# Interface substitutions in a minibinder against an archaeal peptidase A2 domain-containing protein

The target is a peptidase A2 domain-containing protein from Archaea.

Target sequence: MSFDYEEIAGNFYPIIPIELKAKGKRFLTRAYVDSGANFSIFNAEIADYLGLDYRKRDKIYPSGVGGHICAYINEIFISIHDVEIHCKVLFSDEFMVKFNLLGRAGIFDRFRVCFDDPEKKLYLYEKV

Starting binder sequence: SYDYDFEITSIEKQGGELIVEYEDEDGNPHVLVVPVPEDYPDEFLEYRAEQFIELAEARRAEQ

Modelled complex:
Amino acid sequence: MSFDYEEIAGNFYPIIPIELKAKGKRFLTRAYVDSGANFSIFNAEIADYLGLDYRKRDKIYPSGVGGHICAYINEIFISIHDVEIHCKVLFSDEFMVKFNLLGRAGIFDRFRVCFDDPEKKLYLYEKV
Amino acid sequence: SYDYDFEITSIEKQGGELIVEYEDEDGNPHVLVVPVPEDYPDEFLEYRAEQFIELAEARRAEQ
């Protein structure tokens, strides 16, 4: 499957539509595909909407600009197009995150990810 | 796919917050207060506003 990059202020980013699912609820959003992130990272407001008590899970301190970012590991479902993936993700209530991120855990195990900057397209090839 | 349909009519940065005015798909006006970090790049303010509008619209649709 493929996705066009999203344009923000004249620059193009591999931001794709995804759906987060938990507790019988779903939330449609957009996330930056980041091969440098070990875990997907989302705004904790999304966890609140999904009805997740995200702070009762394990804490983690991923590297952040100018200091520490506190985040919480949770297990949810992420859907990309018609592919549903059960993965560990982070929710952060610190507003330093510019983009919701799709990271490596669960995602890069399921897809070969191809960044085509000349075409401004992201290709996801499901693992056979 | 996503299908949020709204139109931002105003964004004003006021300290650590964005004051966002938007119209929903029915044309009804809303005001949203969006938290924003101090050194957040101005070129992403509209993108940040959109993400919080998506949450607000999802919550409203559940009423």
């Amino acid at each position: 499957m493929s996705f066009d990059y999203e344009e923000i202020a004249g620059n193009f980013y591999p931001i794709i539509p995804i759906e987060l699912k938990a507790k019988g609820k779903r939330f449609l959003t957009r996330a930056y595909v980041d091969s440098g992130a070990n875990f997907s990272i989302f705004n904790a407001e999304i966890a609140d909407y999904l009805g997740l008590d995200y702070r009762k899970r394990d804490k983690i301190y991923p590297s952040g600009v100018g200091g520490h970012i506190c985040a919480y590991i949770n297990e949810i479902f992420i859907s990309i197009h018609d592919v549903e993936i059960h993965c560990k993700v982070l929710f952060s209530d610190e507003f330093m995150v510019k983009f919701n991120l799709l990271g490596r855990a669960g995602i890069f195990d399921r897809f070969r990810v191809c960044f085509d900057d000349p075409e401004k397209k992201l290709y996801l090839y499901e693992k056979v | 796919s996503y299908d949020y349909d709204f139109e931002i009519t105003s964004i004003e940065k006021q300290g650590g917050e964005l004051i966002v005015e938007y119209e929903d798909e029915d044309g009804n006006p809303h005001v949203l207060v969006v938290p924003v970090p101090e050194d957040y790049p101005d070129e992403f303010l509209e993108y940040r506003a959109e993400q919080f509008i998506e949450l607000a619209e999802a919550r409203r649709a559940e009423q």

All structures and binding effects described here are predicted by computation, and none has been measured.

## The binder helix and its aromatic contacts

The first candidate carries two helix substitutions, L55M and E62P, and is a much poorer predicted binder than the starting design. M55 keeps the leucine's packing against target F27, E45 and I46 but loses Y49. Proline gives up the salt bridge to target K25 and the hydrogen bond and packing with Y49. It also suits helices poorly, though either substitution could be responsible.

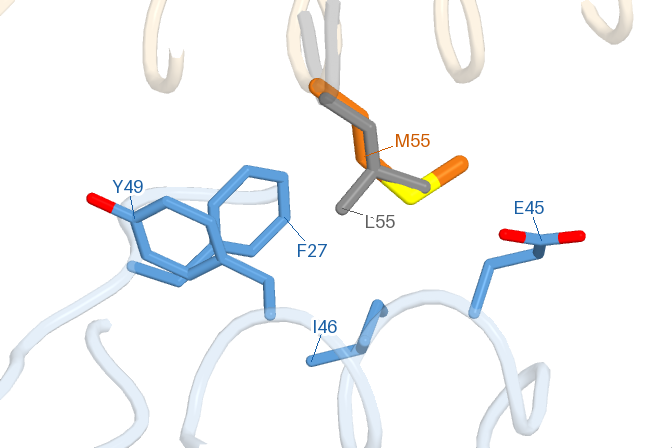
L55M is shown with the old side chain in gray, the new one in orange, and target F27, E45, I46 and Y49 in blue. Each close-up shows one of several predicted models, with close polar atoms joined by dashes; the text follows the consensus of the predictions, so the two can differ.

With S1A at the N-terminus and E54M in the helix, the design underperforms the start in silico. Position 1 makes no lasting contact in either form. M54 still rests on target F27 but loses the hydrogen bond to T29 and the salt bridge with R30, the likelier cost. Binder Y2 also leaves target P17.

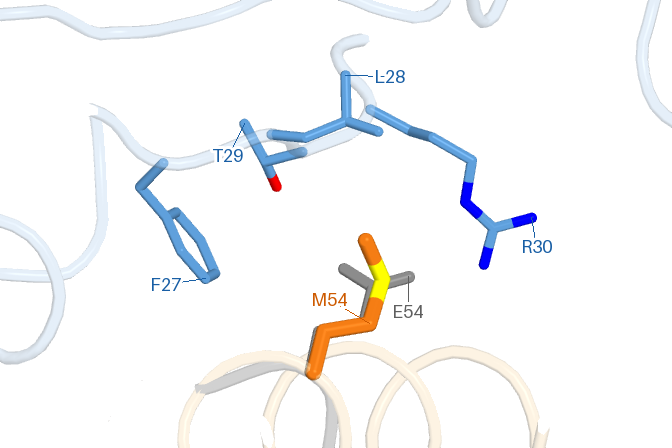
E54M is shown beside target F27, L28, T29 and R30.

Combining F44M and E62R in the helix gives a much poorer predicted binder. This candidate cannot be placed reliably on the target, so its contacts are unknown. It removes a ring that lay against target I8, Y13, K98 and F99, and reverses a charge that paired with target K25. Both changes plausibly hurt.

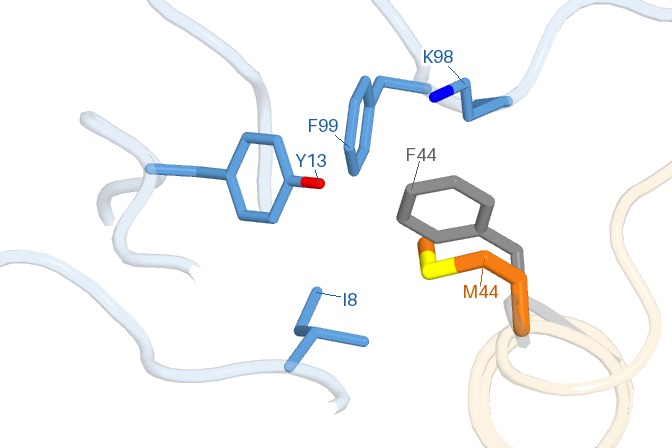
F44M is shown with target I8, Y13, K98 and F99.

The neighboring helix substitutions Y47F and R48Y outperform the start in silico and are carried forward in the best design so far. F47 meets the same target residues as the tyrosine: I8, I15, R30 and F99. Binder R48 only grazed target F95 and V97, and Y48 grazes F95. Binder Y2 loses its packing with target P17 and L28. Shedding a hydroxyl may suit the largely nonpolar patch around F47, but the contacts do not explain the gain.

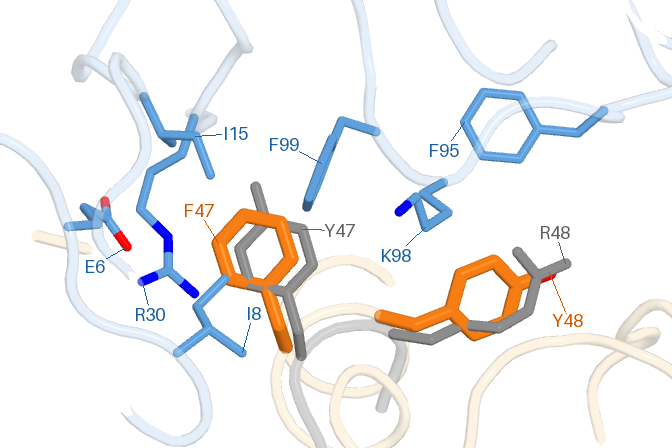
Y47F and R48Y are shown among target residues including I8, I15, R30, F95 and F99.

## The target strand around F27 and neighboring surfaces

A candidate with D3Q in the N-terminal loop and E50Y in the helix is a poorer predicted binder than the best design so far. Binder D3 and E50 formed salt bridges with target R26 and R30, respectively. Q3 has no stable partner and Y50 only brushes R30, suggesting that this basic strand favors acidic neighbors.

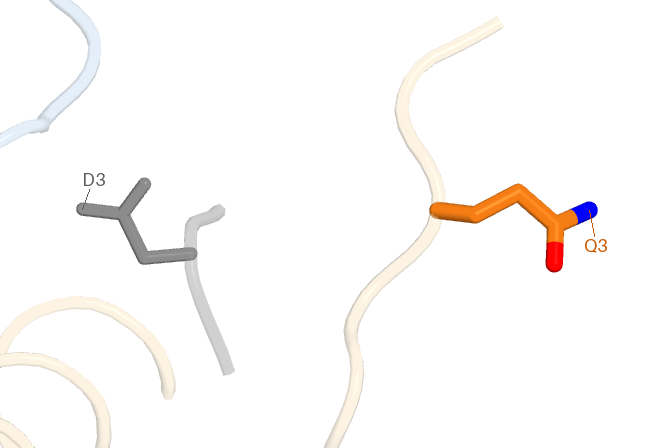
D3Q is shown with the old binder laid onto the new pose and no target residue near enough to draw.

Together, E54W and E62M underperform by a wide margin in silico. In the best design so far, E54 packs only against target F27, whereas tryptophan also covers L28, T29 and R30. Binder P35 gains contact with target M96 as well. M62, however, keeps its packing on target Y49 while losing the hydrogen bond to it and the K25 salt bridge. The added surface may fail to offset those losses, or may itself be unfavorable.

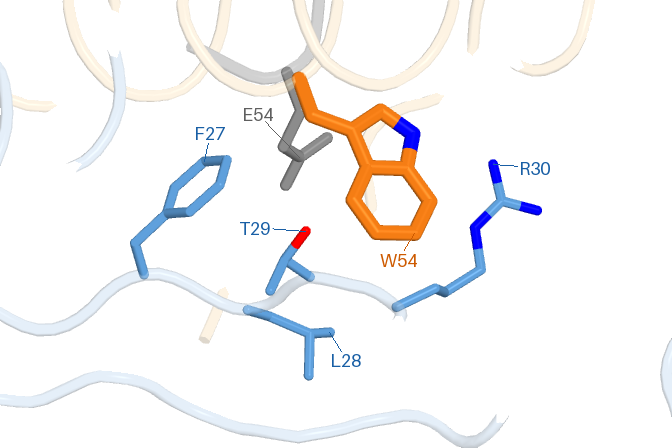
E54W is shown against target F27, L28, T29 and R30.

Pairing E54W with F44Q also yields a much poorer predicted binder. W54 spreads over the same stretch of strand. Q44 touches target I8 and hydrogen-bonds to Y13 but no longer packs against K98 or F99. As with methionine, the result is consistent with a need for the ring at binder position 44, although W54 may share the blame.

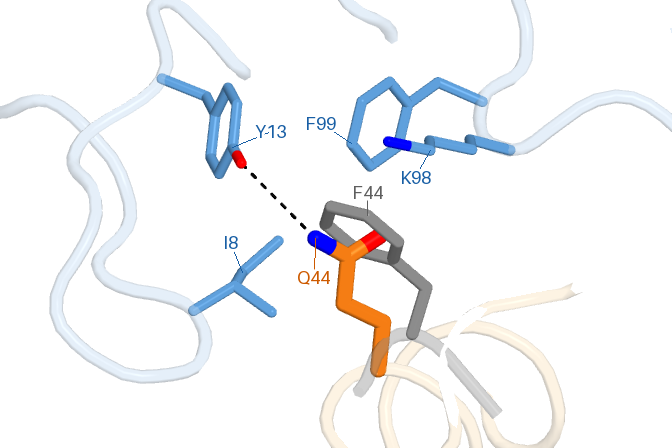
F44Q is shown with target I8, Y13, K98 and F99.

E17R, in a binder strand, and A58S, in the helix, leave predicted binding about unchanged and are not retained. Neither residue at position 17 holds a contact with the target. S58 sits against target Y49 as alanine did, so another small side chain appears to be tolerated there.

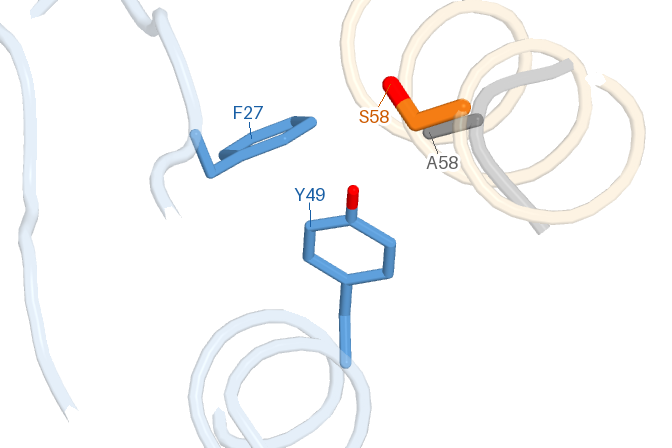
A58S is shown beside target F27 and Y49.

The candidate bearing Y2N and E54Y underperforms heavily in silico. Binder Y2 packed against target R30 and hydrogen-bonded to it, while the shorter asparagine makes no persistent contact. Y54, like the glutamate, meets only target F27, so its bulk brings no new partner. Binder R59 also loses its hydrogen bond to the backbone of target E45.

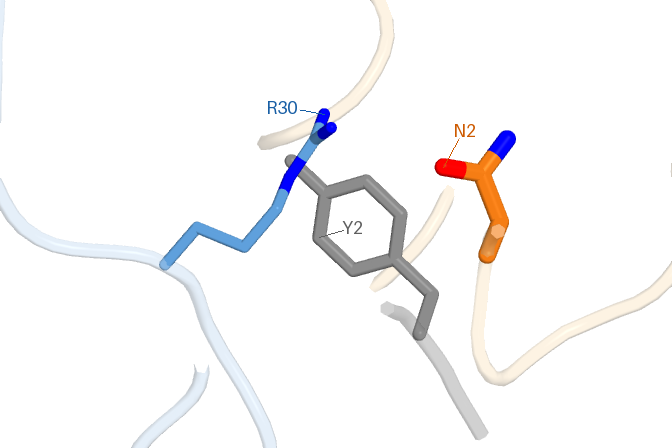
Y2N is shown near target R30, with the old binder laid onto the new pose.

## The site around target N43 and the adjacent helix

Y2M in the N-terminal loop and Q51E in the helix make a better predicted binder, which becomes the best design so far. M2 packs against target R30 without the tyrosine's hydrogen bond. Where Q51 bonded only to target N100, E51 hydrogen-bonds to T29, N43 and N100 and packs against I46. Binder Y48 also gains contact with target M96. A carboxylate accepts hydrogen bonds well from hydroxyl and amide groups, which may explain the gain, though neither substitution is tested alone.

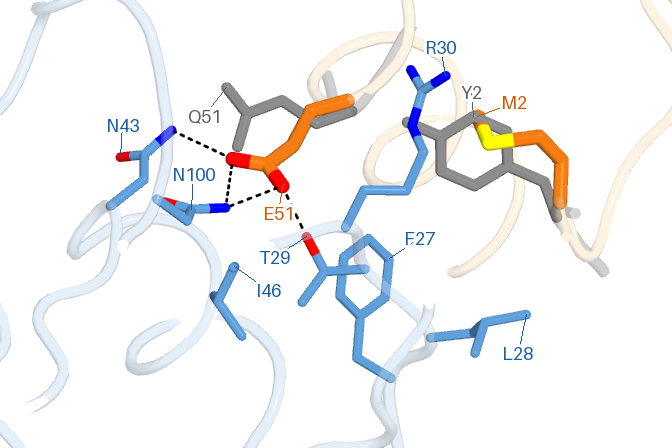
Q51E and Y2M are shown with target residues including T29, R30, N43, I46 and N100.

Introducing E51I and R59Q into the helix of this design produces a much poorer predicted binder. The isoleucine side chain cannot hydrogen-bond and only skims target F27, T29 and N100. Q59 stays against target Y49 but loses the arginine's salt bridge and backbone hydrogen bond to target E45. New packing between binder P41 and target K98 apparently does not compensate.

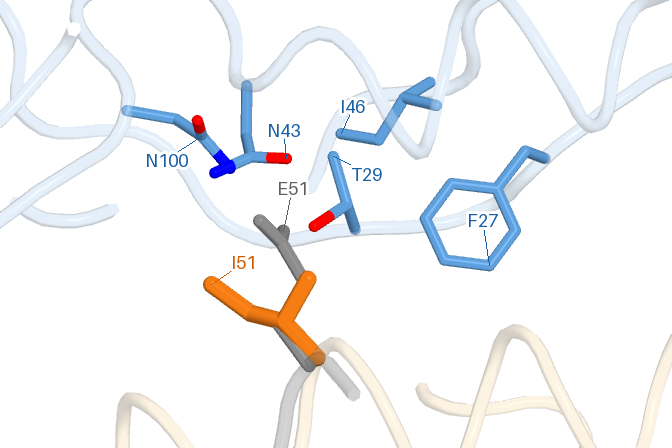
E51I is shown among target F27, T29, N43, I46 and N100.

The helix pair F52Y and E62D outperforms the best design so far in silico, and both substitutions are kept. F52 made only glancing contact with target N43 and E45, whereas Y52 hydrogen-bonds to N43 and packs against E45. D62, though shorter than glutamate, preserves the salt bridge with target K25 and the hydrogen bond and packing with Y49. The added hydroxyl is a plausible source of the gain, but the shorter acid may also contribute.

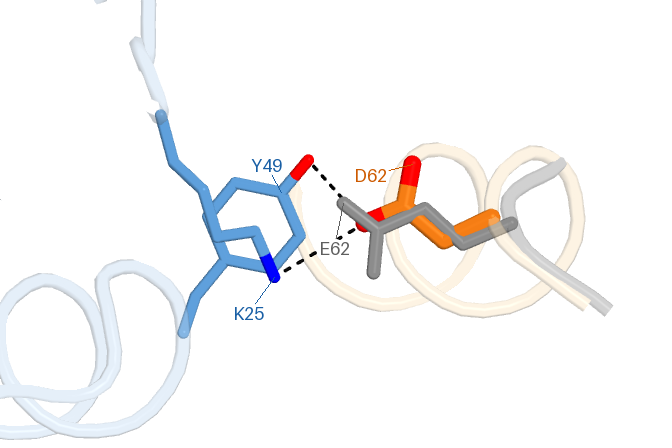
E62D is shown with target K25 and Y49.

## The binder loops and the length of the helix

With Y40H in the loop before the helix and E43V near the helix's start, the candidate performs about equally in silico and is not adopted. H40 keeps the packing against target K98 but loses the hydrogen bond to its backbone. V43 rests on target A9 as glutamate did. Both binder positions seem to allow some variation.

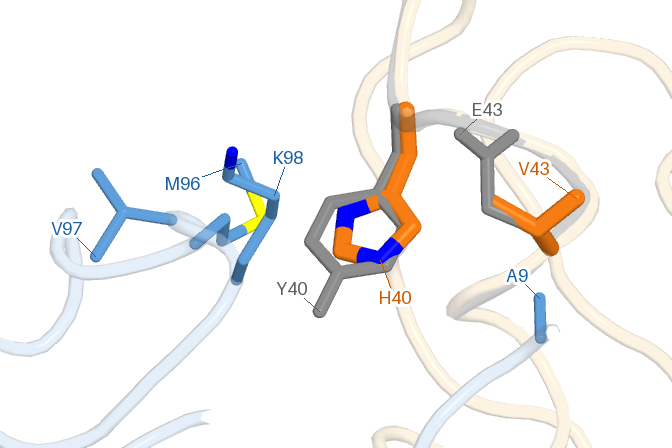
Y40H and E43V are shown with target A9, M96, V97 and K98.

E43T with E51L gives a poorer predicted binder. T43 maintains contact with target A9. L51 packs against target F27, N43 and I46 but forfeits the glutamate's hydrogen bonds. Elsewhere, binder E54 regains its polar contacts with target T29 and R30, while binder D3 loses its salt bridge to target R26 and binder R59 its bond to the target E45 backbone. Taken with the isoleucine result, this suggests that nonpolar packing cannot replace the network at position 51.

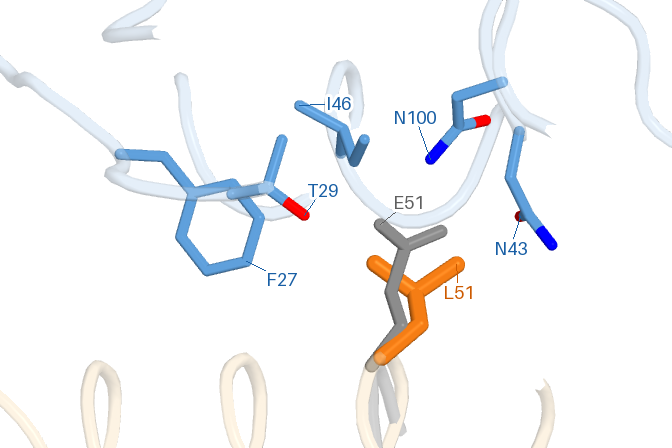
E51L is shown among target F27, T29, N43, I46 and N100.

A candidate combining M2W and E50S underperforms in silico. M2 only lightly touches target L28 and R30 in the best design so far, whereas W2 lies across P17, L28, T29 and R30. S50 hardly reaches target R30, and the salt bridge is gone. As with E50Y, losing that charge pair may be the cost, here despite broader packing nearby.

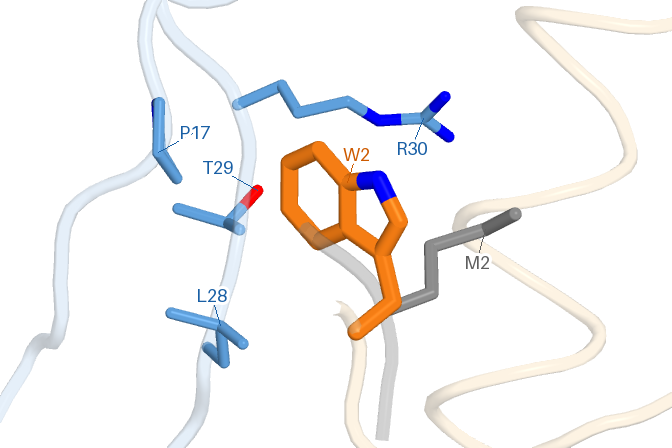
M2W is shown against target P17, L28, T29 and R30.

The helix substitutions E43R and L55S result in a much poorer predicted binder, for which no dependable bound arrangement emerges. E43 touched only target A9, while L55 occupied the patch formed by target F27, E45, I46 and Y49. A small polar serine would probably leave that mostly hydrophobic surface unfilled, although an effect of the charge reversal cannot be excluded.

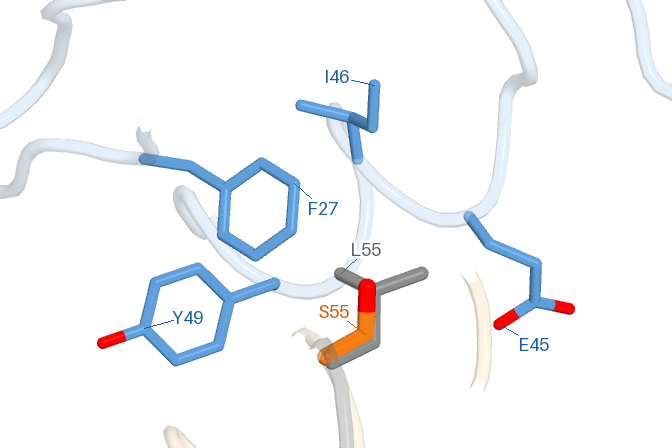
L55S is shown with target F27, E45, I46 and Y49, with the variant laid onto the earlier design's pose.

Y40E together with A58W underperforms markedly in silico. E40 packs against target K98 without the backbone hydrogen bond, a loss that seemed tolerable with histidine. W58 extends beyond the alanine's partners, target F27 and Y49, to R26 and L28, and binder D3 loses its contacts with those same two residues. The large ring may therefore displace the binder's own N-terminal loop, though the new charge at position 40 could also matter.

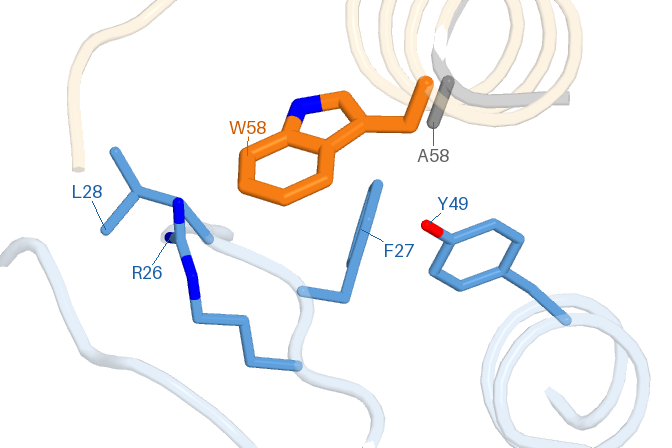
A58W is shown with target R26, F27, L28 and Y49.

## The whole interface

The best design overall carries Y2M, Y47F, R48Y, Q51E, F52Y and E62D, and is a far better predicted binder than the start, with a confidently modelled interface.

Final binder sequence: SMDYDFEITSIEKQGGELIVEYEDEDGNPHVLVVPVPEDYPDEFLEFYAEEYIELAEARRADQ

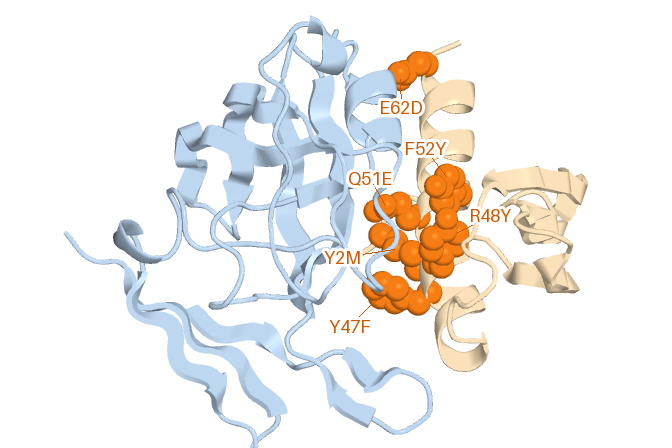
The final complex is shown with the target in pale blue, the binder in pale orange, and side chains that differ from the start as orange spheres.

The predictions favor a binder helix that covers two hydrophobic patches and supplies matched polar partners around them. Aromatic F44 and F47 cover the patch around target I8 and F99. Aliphatic L55 and a small residue at position 58 cover the patch around target F27 and Y49. Between them, binder E51 accepts hydrogen bonds from target T29, N43 and N100, and binder Y52 also bonds to N43.

Charge pairing is favored too: acids at binder positions 3, 50 and 62 face target R26, R30 and K25, respectively, and binder R59 faces target E45. Binder P37 and Y40 add contacts with the target loop at M96 and K98.

Because substitutions come in pairs, preferences at single positions remain inferences. The predictions argue against removing the ring at binder position 44, replacing L55 or R59, making position 51 nonpolar, or neutralizing the paired acids. They also disfavor large hydrophobic side chains in place of E54 or A58, even when these touch more of the target.